# Shaping an antibody against the exodeoxyribonuclease 7 small subunit

A lone tyrosine stands out among the charged and aliphatic side chains of this binding site. It belongs to our target, the exodeoxyribonuclease 7 small subunit from Alphaproteobacteria, and the binder is an antibody Fv. Every structure and binding effect here is computed rather than measured.

Target: MNENKKKDISFEEAMKDLEKIVEELNNGDLDLEKAINAYEKGVVLKNICEEKLKNAKERVEKIKPDDLEKV

Starting design: VH: EVKLEESGGGLVQPGRSMKLSCVASGFDSDLIIMNWVRQSPEKGLEWIAQIIDLPPYRETYYSDSVKGRFTISRDDSKSSVYLQMKNLRSEDMGIYYCTWEEIGSINWGQGTSVTVSS VL: DVVMTQTPLSLPVSLGDQASISCRSSQSLLDSDGHNELHWYLQKPGQSPKLLIHRASNRASGVPDRFSGSGSGTDFTLKISRVEAEDLGVYFCSQQLQYPYTFGGGTKLELK

Structure prediction before any mutation:
Amino acid sequence: MNENKKKDISFEEAMKDLEKIVEELNNGDLDLEKAINAYEKGVVLKNICEEKLKNAKERVEKIKPDDLEKV
Amino acid sequence: EVKLEESGGGLVQPGRSMKLSCVASGFDSDLIIMNWVRQSPEKGLEWIAQIIDLPPYRETYYSDSVKGRFTISRDDSKSSVYLQMKNLRSEDMGIYYCTWEEIGSINWGQGTSVTVSS
Amino acid sequence: DVVMTQTPLSLPVSLGDQASISCRSSQSLLDSDGHNELHWYLQKPGQSPKLLIHRASNRASGVPDRFSGSGSGTDFTLKISRVEAEDLGVYFCSQQLQYPYTFGGGTKLELK
């Protein structure tokens, strides 16, 4: 895929983008339609962050030897 | 109102490939979260794949039953979602629906039938 | 995977009856924000499923108020206060808390 030298977007980068959306919502300058749109994007981005965190936890749980053996 | 129309189904032999399309119309917001779900008599409703397209983010998720064989994708116009199915098996037979979800709303297409038969 | 179990498999009713359908999940569906990611659908013959209830208790747009959802965690109930002919079909519950999303096996609401 020619577009596929894309960088993997990190959890930290996703969190920064989420924080920007939260700041935008707290600003209070958005009209109703823009506020609803920003909120919806924030919900989606939150889910992305949670999945990235879950995947990172699973990788850590697989680290051996026995210092992190998981149930 | 949003309408989703699937196409590309039909009869296919095991081991072969097939590409499904879903065309969306009537929407007034970005199509961010799209899924494929299939329905069969043996397994009922089964979620297959999801694409989340929120630039610069494009995230895909797959059920284990199709991971490595199926690929969900979108076109650049963002009006269509695809499901590329490779190495089809008899257990992949069913009606395939595309869905679009947003908070409080999940829209389903009418489905396209996939029959896997030797 | 989260297993979704519906009871009964078939629910014969007369028009005007109250109907109650149960859905139980193998683990809690409560998300970090306190929402239950449990949804109910109705599928009529020859049609695709249509959303009735999202997040356990919220009716989707256009769904009559005779439909109500309740429950939390692992036990959920869909109630129809007065069954009408248009309510007949197969009802599914679904969880969308974690991948893979999973569905119950369905409950057929049919006339006696």
């Amino acid at each position: 895929m020619n577009e596929n030298k894309k960088k993997d977007i990190s959890f930290e980068e996703a969190m920064k983008d989420l924080e920007k959306i939260v700041e935008e919502l707290n600003n209070g300058d958005l009209d109703l339609e823009k506020a609803i749109n920003a909120y919806e994007k924030g919900v989606v981005l939150k889910n992305i962050c949670e999945e990235k965190l879950k995947n990172a936890k699973e990788r850590v749980e697989k680290i051996k030897p026995d210092d992190l053996e998981k149930v | 109102e949003v309408k989703l129309e699937e196409s590309g189904g039909g009869l296919v032999q095991p081991g072969r490939s097939m590409k499904l399309s879903c065309v969306a119309s009537g929407f007034d917001s970005d199509l961010i979260i799209m899924n494929w779900v299939r329905q069969s008599p043996e397994k009922g409703l089964e979620w297959i794949a999801q694409i989340i397209d929120l630039p610069p983010y494009r995230e895909t998720y797959y059920s284990d039953s199709v991971k490595g064989r199926f690929t969900i994708s979108r076109d650049d116009s963002k009006s269509s979602v695809y499901l590329q199915m490779k190495n089809l098996r008899s257990e992949d037979m069913g009606i395939y629906y595309c869905t679009w979800e947003e908070i409080g709303s999940i829209n389903w297409g009418q489905g396209t039938s996939v029959t896997v038969s030797s | 995977d989260v297993v979704m179990t519906q009871t009964p498999l078939s629910l014969p009713v007369s028009l005007g009856d109250q109907a109650s359908i149960s859905c139980r999940s193998s683990q809690s569906l409560l998300d970090s924000d306190g929402h239950n990611e449990l949804h109910w659908y109705l599928q009529k013959p020859g049609q695709s499923p249509k959303l009735l209830i999202h997040r356990a208790s919220n009716r989707a747009s256009g769904v009559p108020d005779r439909f109500s959802g309740s429950g939390s965690g692992t036990d959920f109930t869909l109630k129809i206060s007065r069954v009408e002919a248009e309510d007949l079909g197969v009802y599914f519950c679904s969880q969308q808390l974690q991948y893979p999303y999973t569905f119950g096996g369905g409950t057929k609401l049919e006339l006696k």

HC and LC mark the antibody's heavy and light chains, and residues without a prefix are the target's. Numbering runs sequentially along each chain. Each trial mutates the template, meaning the best design so far.

## Trial 1: HC I32F, I52L, Y57W and E59W

In CDR-H1, HC I32 touches V44. In CDR-H2, HC I52, Y57 and E59 surround I48, with HC Y57 also hydrogen-bonding to D17 and HC E59 pairing with K52. Do these mutations push predicted affinity up or down?

Result: Down. No reliable binding arrangement emerges. Three larger rings may crowd the interface, though no single mutation can be blamed.

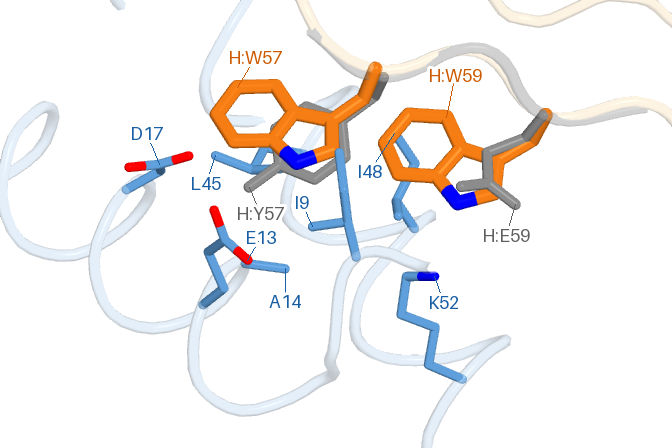
HC Y57W and E59W overlaid on the template's pose near D17, I48 and K52, with old side chains gray, new ones orange and target residues blue. Each close-up shows one of several predicted models, with close polar atoms joined by dashes; a bond that most other predictions lack is treated as absent in the text.

## Trial 2: HC I52G and Y57L, LC S32Y and Q98M

HC I52 and Y57 lie against I48, LC S32 hydrogen-bonds to E50, and LC Q98 grazes K54. Would this variant beat the template?

Result: Probably not; it is predicted to fall short. Its placement is uncertain, perhaps because it sacrifices both packing and hydrogen bonds.

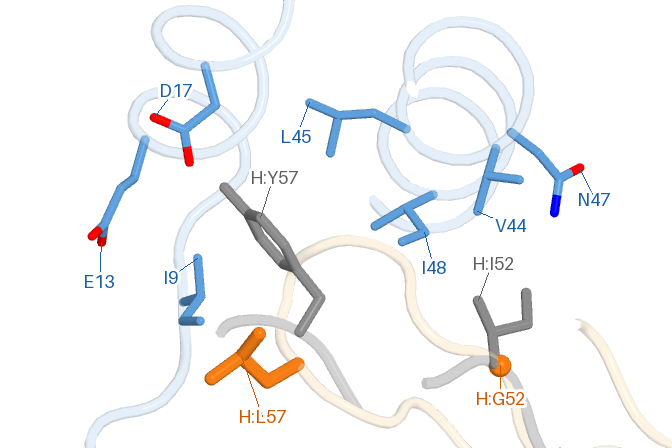
HC Y57L and I52G overlaid on the template's pose near I9, D17 and I48.

## Trial 3: HC P56E and E102R

HC P56 rests on I9, while HC E102 in CDR-H3 sits near the like-charged E40. Is binding predicted to drop?

Result: No, it is predicted to rise, and this becomes the template. HC E56 only brushes K6 and K7, and HC R102 has no stable partner. However, HC D53 and L54 now bond to K6, and HC R58 to the K7 backbone, while some helix packing disappears. Relieved repulsion and a rearranged CDR-H2 could both contribute.

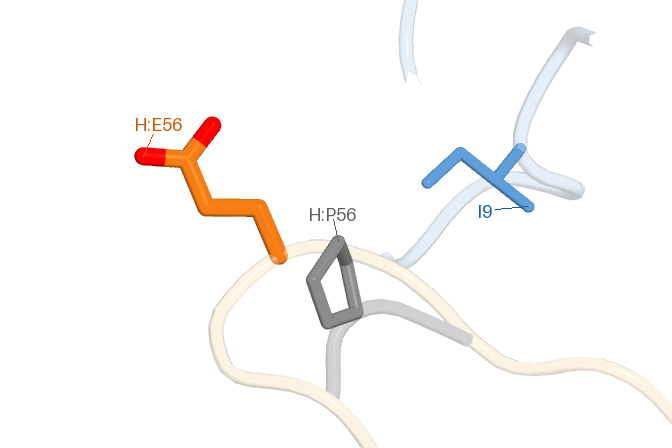
HC P56E beside target I9.

## Trial 4: HC P55S

HC P55 in CDR-H2 makes only glancing contact with K6. In what direction, if any, would serine move binding?

Result: Predicted binding stays put, and proline remains. HC S55 gains a backbone hydrogen bond to K6 as HC L54 loses one, apparently an even trade.

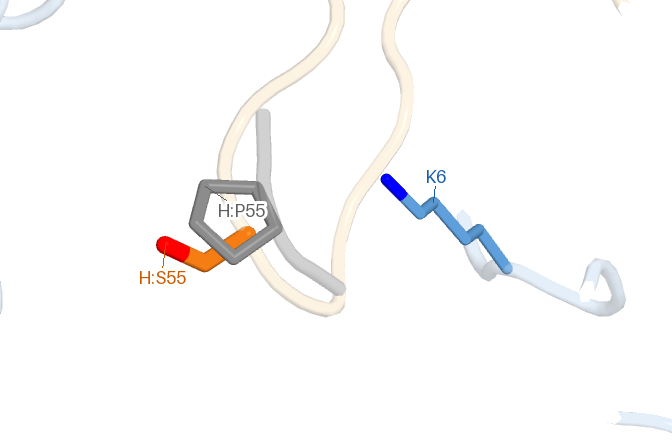
HC P55S beside target K6.

## Trial 5: HC D53L

HC D53 in CDR-H2 forms a salt bridge with K6. Does leucine improve, impair or maintain binding?

Result: It is predicted to improve binding greatly, and is kept. HC L53 lies against K6, whose long hydrocarbon stem can suit a nonpolar neighbor. HC L31 also settles onto E40, K41 and V44, as HC I32 and I33 withdraw from V44. The benefit may therefore involve repacking across two loops.

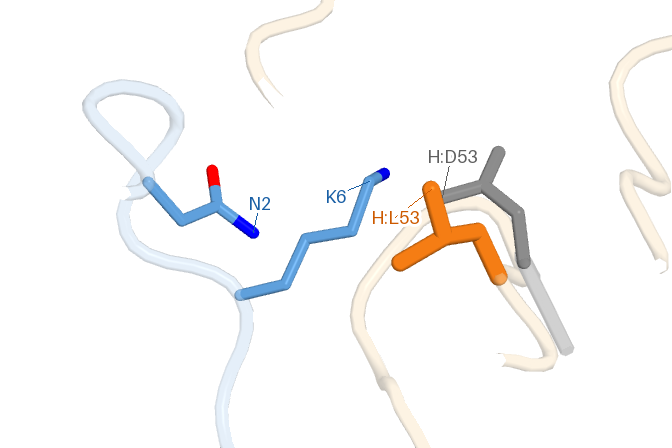
HC D53L with target N2 and K6.

## Trial 6: HC L54I

HC L54 holds K6 through a backbone hydrogen bond. Does isoleucine push predicted affinity up or down?

Result: Neither, it seems, so the template stands. That bond survives, as expected of a main-chain interaction. The losses of HC P55's bond to K6 and HC I103's contact with Y39 appear to cost little.

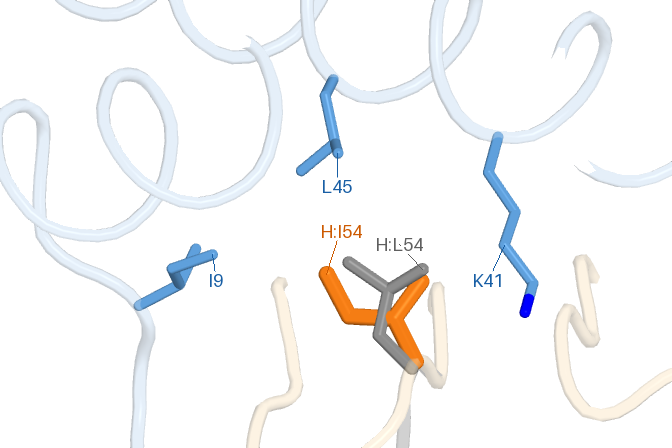
HC L54I with target I9, K41 and L45.

## Trial 7: HC R58H and R102K

In the current template, HC R58 pairs with D8 and bonds backbone to backbone with K7 and I9, while HC R102 pairs with E40. Would this variant bind better?

Result: Probably not; it is predicted to fall short. HC H58 retains the backbone bonds but offers D8 only a hydrogen bond, and HC K102 finds no lasting partner. Losing both salt bridges plausibly explains the decline.

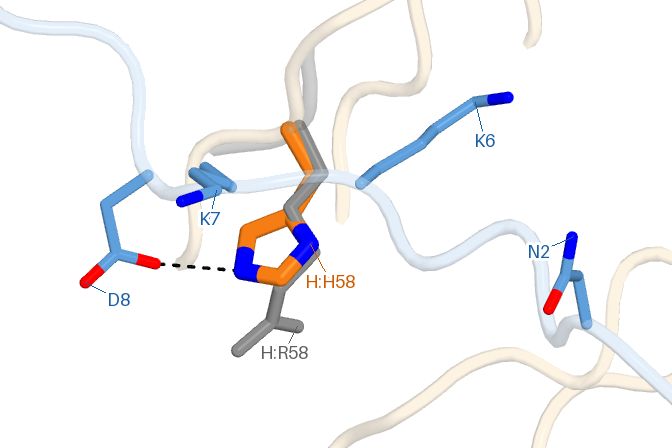
HC R58H with target K6, K7 and D8.

## Trial 8: HC L31I and E59P

HC L31 covers E40, K41 and V44, while HC E59 touches I9 and I48 and pairs with K52. Is binding predicted to drop?

Result: Yes, it is predicted to drop. HC I31 disengages, HC P59 keeps only I9, and the CDR-H2 contacts around K6 shift. Proline cannot replace the salt bridge, and isoleucine's earlier branch may fit the helix poorly.

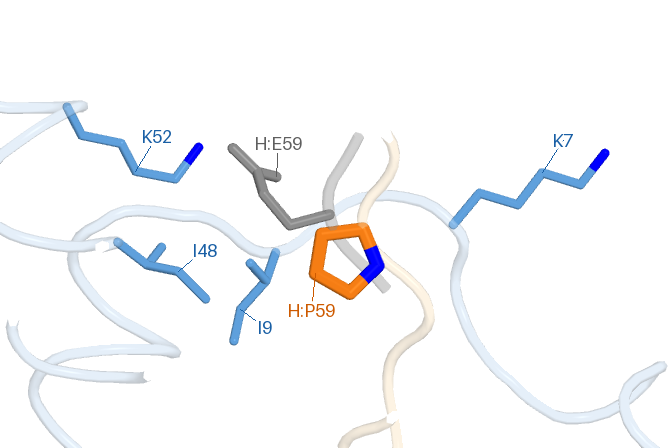
HC E59P with target I9, I48 and K52.

## Trial 9: HC L54I and R58P, LC D33T and Y99R

HC L54 and R58 grip the target's N-terminal loop, LC D33 pairs with K46, and LC Y99 leans on E51. Which way, if any, would binding move?

Result: Sharply downward in the prediction, with no dependable docking. Proline lacks the amide hydrogen used in backbone pairing, and two salt-bridging side chains are removed, so several causes are possible.

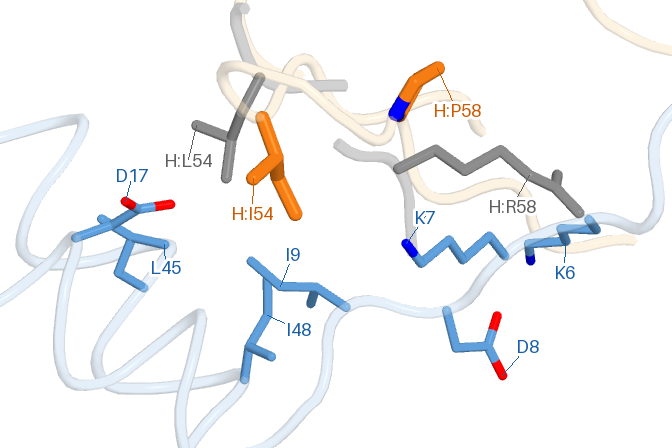
HC L54I and R58P with target K6, K7, D8 and I9.

## Trial 10: HC Y57N and R58L

HC Y57 now lies across K7, I9 and E13, beside HC R58 and its partner D8. Do these mutations improve, impair or maintain binding?

Result: They are predicted to impair it severely. The model cannot place the antibody with confidence. Removing a broad ring and a positive charge together probably loosens its hold on the loop.

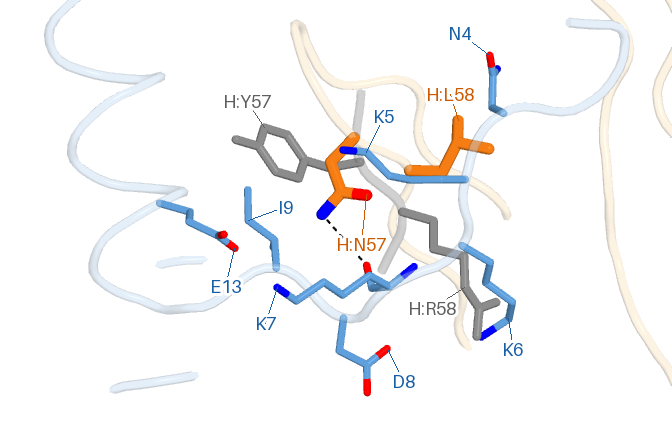
HC Y57N and R58L with target K7, D8, I9 and E13.

## Trial 11: LC L30I

LC L30 in CDR-L1 has no consistent contact with the target. Does isoleucine push predicted affinity up or down?

Result: Neither, it seems, and leucine stays. Isoleucine also remains clear of the target, which probably explains the indifference.

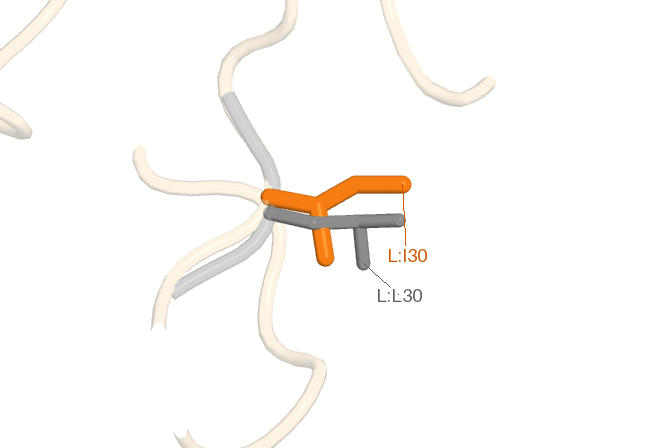
LC L30I, with no target residue close enough to show.

## Trial 12: HC I52Y, Y57M, E59N and R102L

HC I52 contacts V44 and I48, HC Y57 covers I9, and HC E59 and R102 pair with K52 and E40, respectively. Would this variant beat the template?

Result: Probably not; it is predicted to fall far short. No trustworthy complex emerges. Lost charge pairs and altered packing may compound each other.

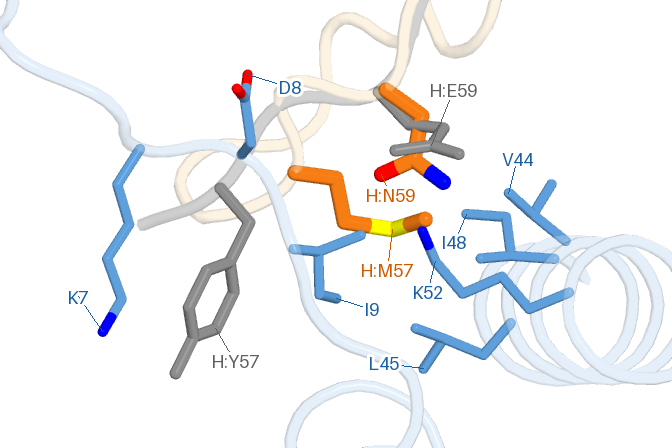
HC Y57M and E59N overlaid on the template's pose near I9, I48 and K52.

## Trial 13: HC L54I, P55D and E101Q, LC E37Q

HC L54 and P55 make backbone hydrogen bonds to K6, whereas neither glutamate steadily contacts the target. Is binding predicted to drop?

Result: No, it is predicted to rise, and all four mutations are kept. HC I54 nestles against K41 and L45. HC D55 still bonds to K6 and adds a salt bridge with K41, despite nearby D17. HC D30 also reaches N37 and K41, while the glutamines stay out of contact. Engaging K41 may help, but credit cannot be divided, and HC L54I alone made no clear difference.

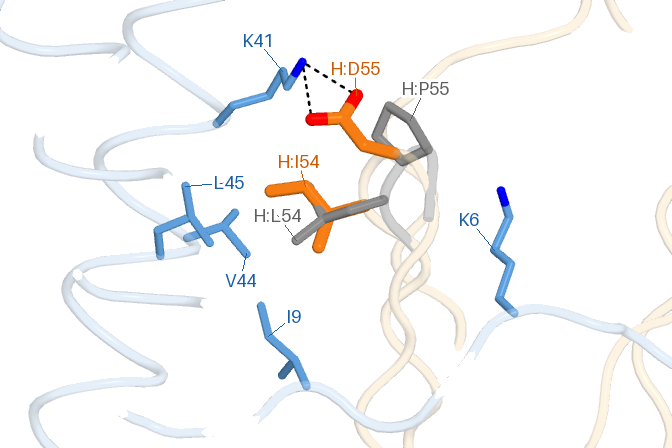
HC L54I and P55D with target K6, K41 and L45.

## Trial 14: LC L30I and H35N

Neither of these CDR-L1 residues touches the target consistently. In what direction, if any, would the mutations move binding?

Result: Predicted binding stays put, as does the template. Both replacements also miss the target, so they probably have little to influence.

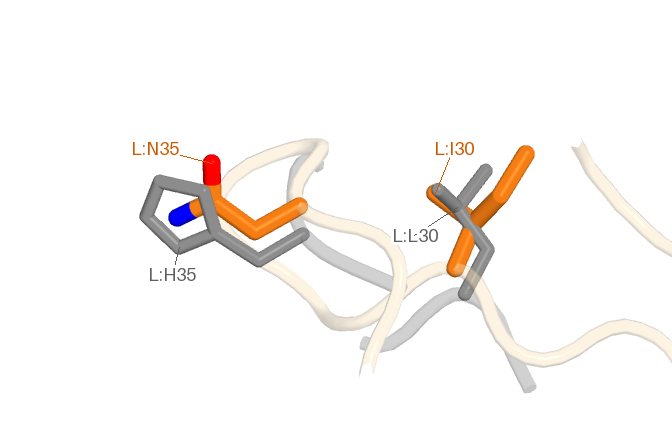
LC H35N and L30I, with no target residue close enough to show.

## Trial 15: HC I33T

HC I33 in CDR-H1 just skims V44. Does threonine improve, impair or maintain binding?

Result: It is predicted to impair binding, and is dropped. Threonine skims V44 too, but HC L31 loses E40 and K41, while HC I32 moves onto K41 and V44. Isoleucine may support the loop's shape from behind.

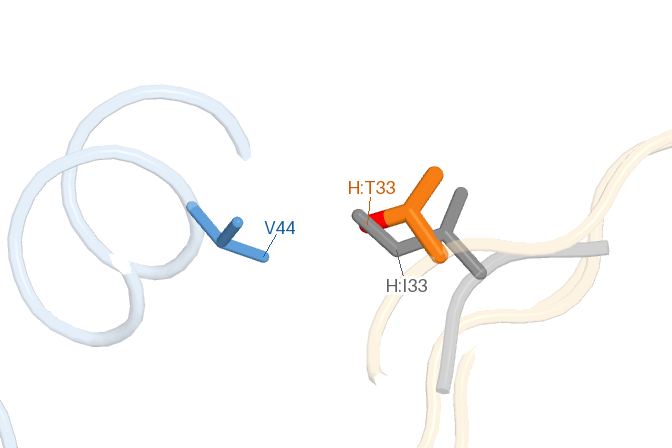
HC I33T beside target V44.

## The final design

The best design comes from trial 13 and is predicted to bind far better than the start, with a confidently modelled interface. It carries HC D53L, L54I, P55D, P56E, E101Q and E102R, plus LC E37Q.

Final design: VH: EVKLEESGGGLVQPGRSMKLSCVASGFDSDLIIMNWVRQSPEKGLEWIAQIILIDEYRETYYSDSVKGRFTISRDDSKSSVYLQMKNLRSEDMGIYYCTWQRIGSINWGQGTSVTVSS VL: DVVMTQTPLSLPVSLGDQASISCRSSQSLLDSDGHNQLHWYLQKPGQSPKLLIHRASNRASGVPDRFSGSGSGTDFTLKISRVEAEDLGVYFCSQQLQYPYTFGGGTKLELK

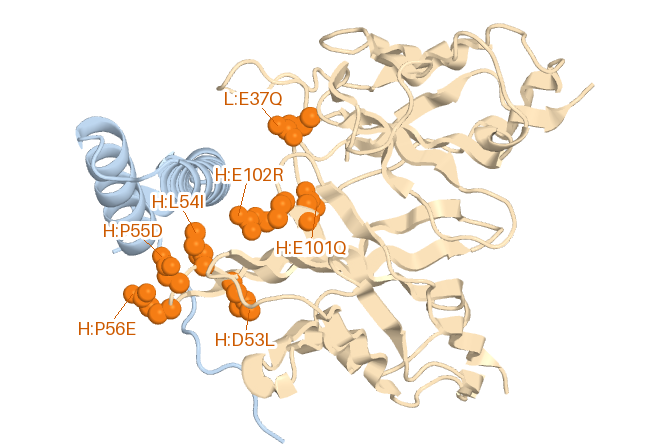
The final complex, with the target pale blue, the binder pale orange and mutated side chains as orange spheres.

## What this target wants

Along the helix, the predictions favor aliphatic side chains at HC 31, 52, 54 and 103, covering Y39 through I48. At the N-terminal loop, they favor leucine over aspartate at HC 53, tyrosine at HC 57, and arginine at HC 58, which pairs with D8 while its backbone binds K7 and I9.

Complementary charges complete the modelled interface: HC D30 and D55 meet K41, HC E59 meets K52, HC R102 meets E40, and LC D33 meets K46.

The predictions discourage threonine at HC 33. They also disfavor combinations that replace HC Y57, put proline at HC 58 or 59, or remove several salt bridges, although those mutations were never tested singly.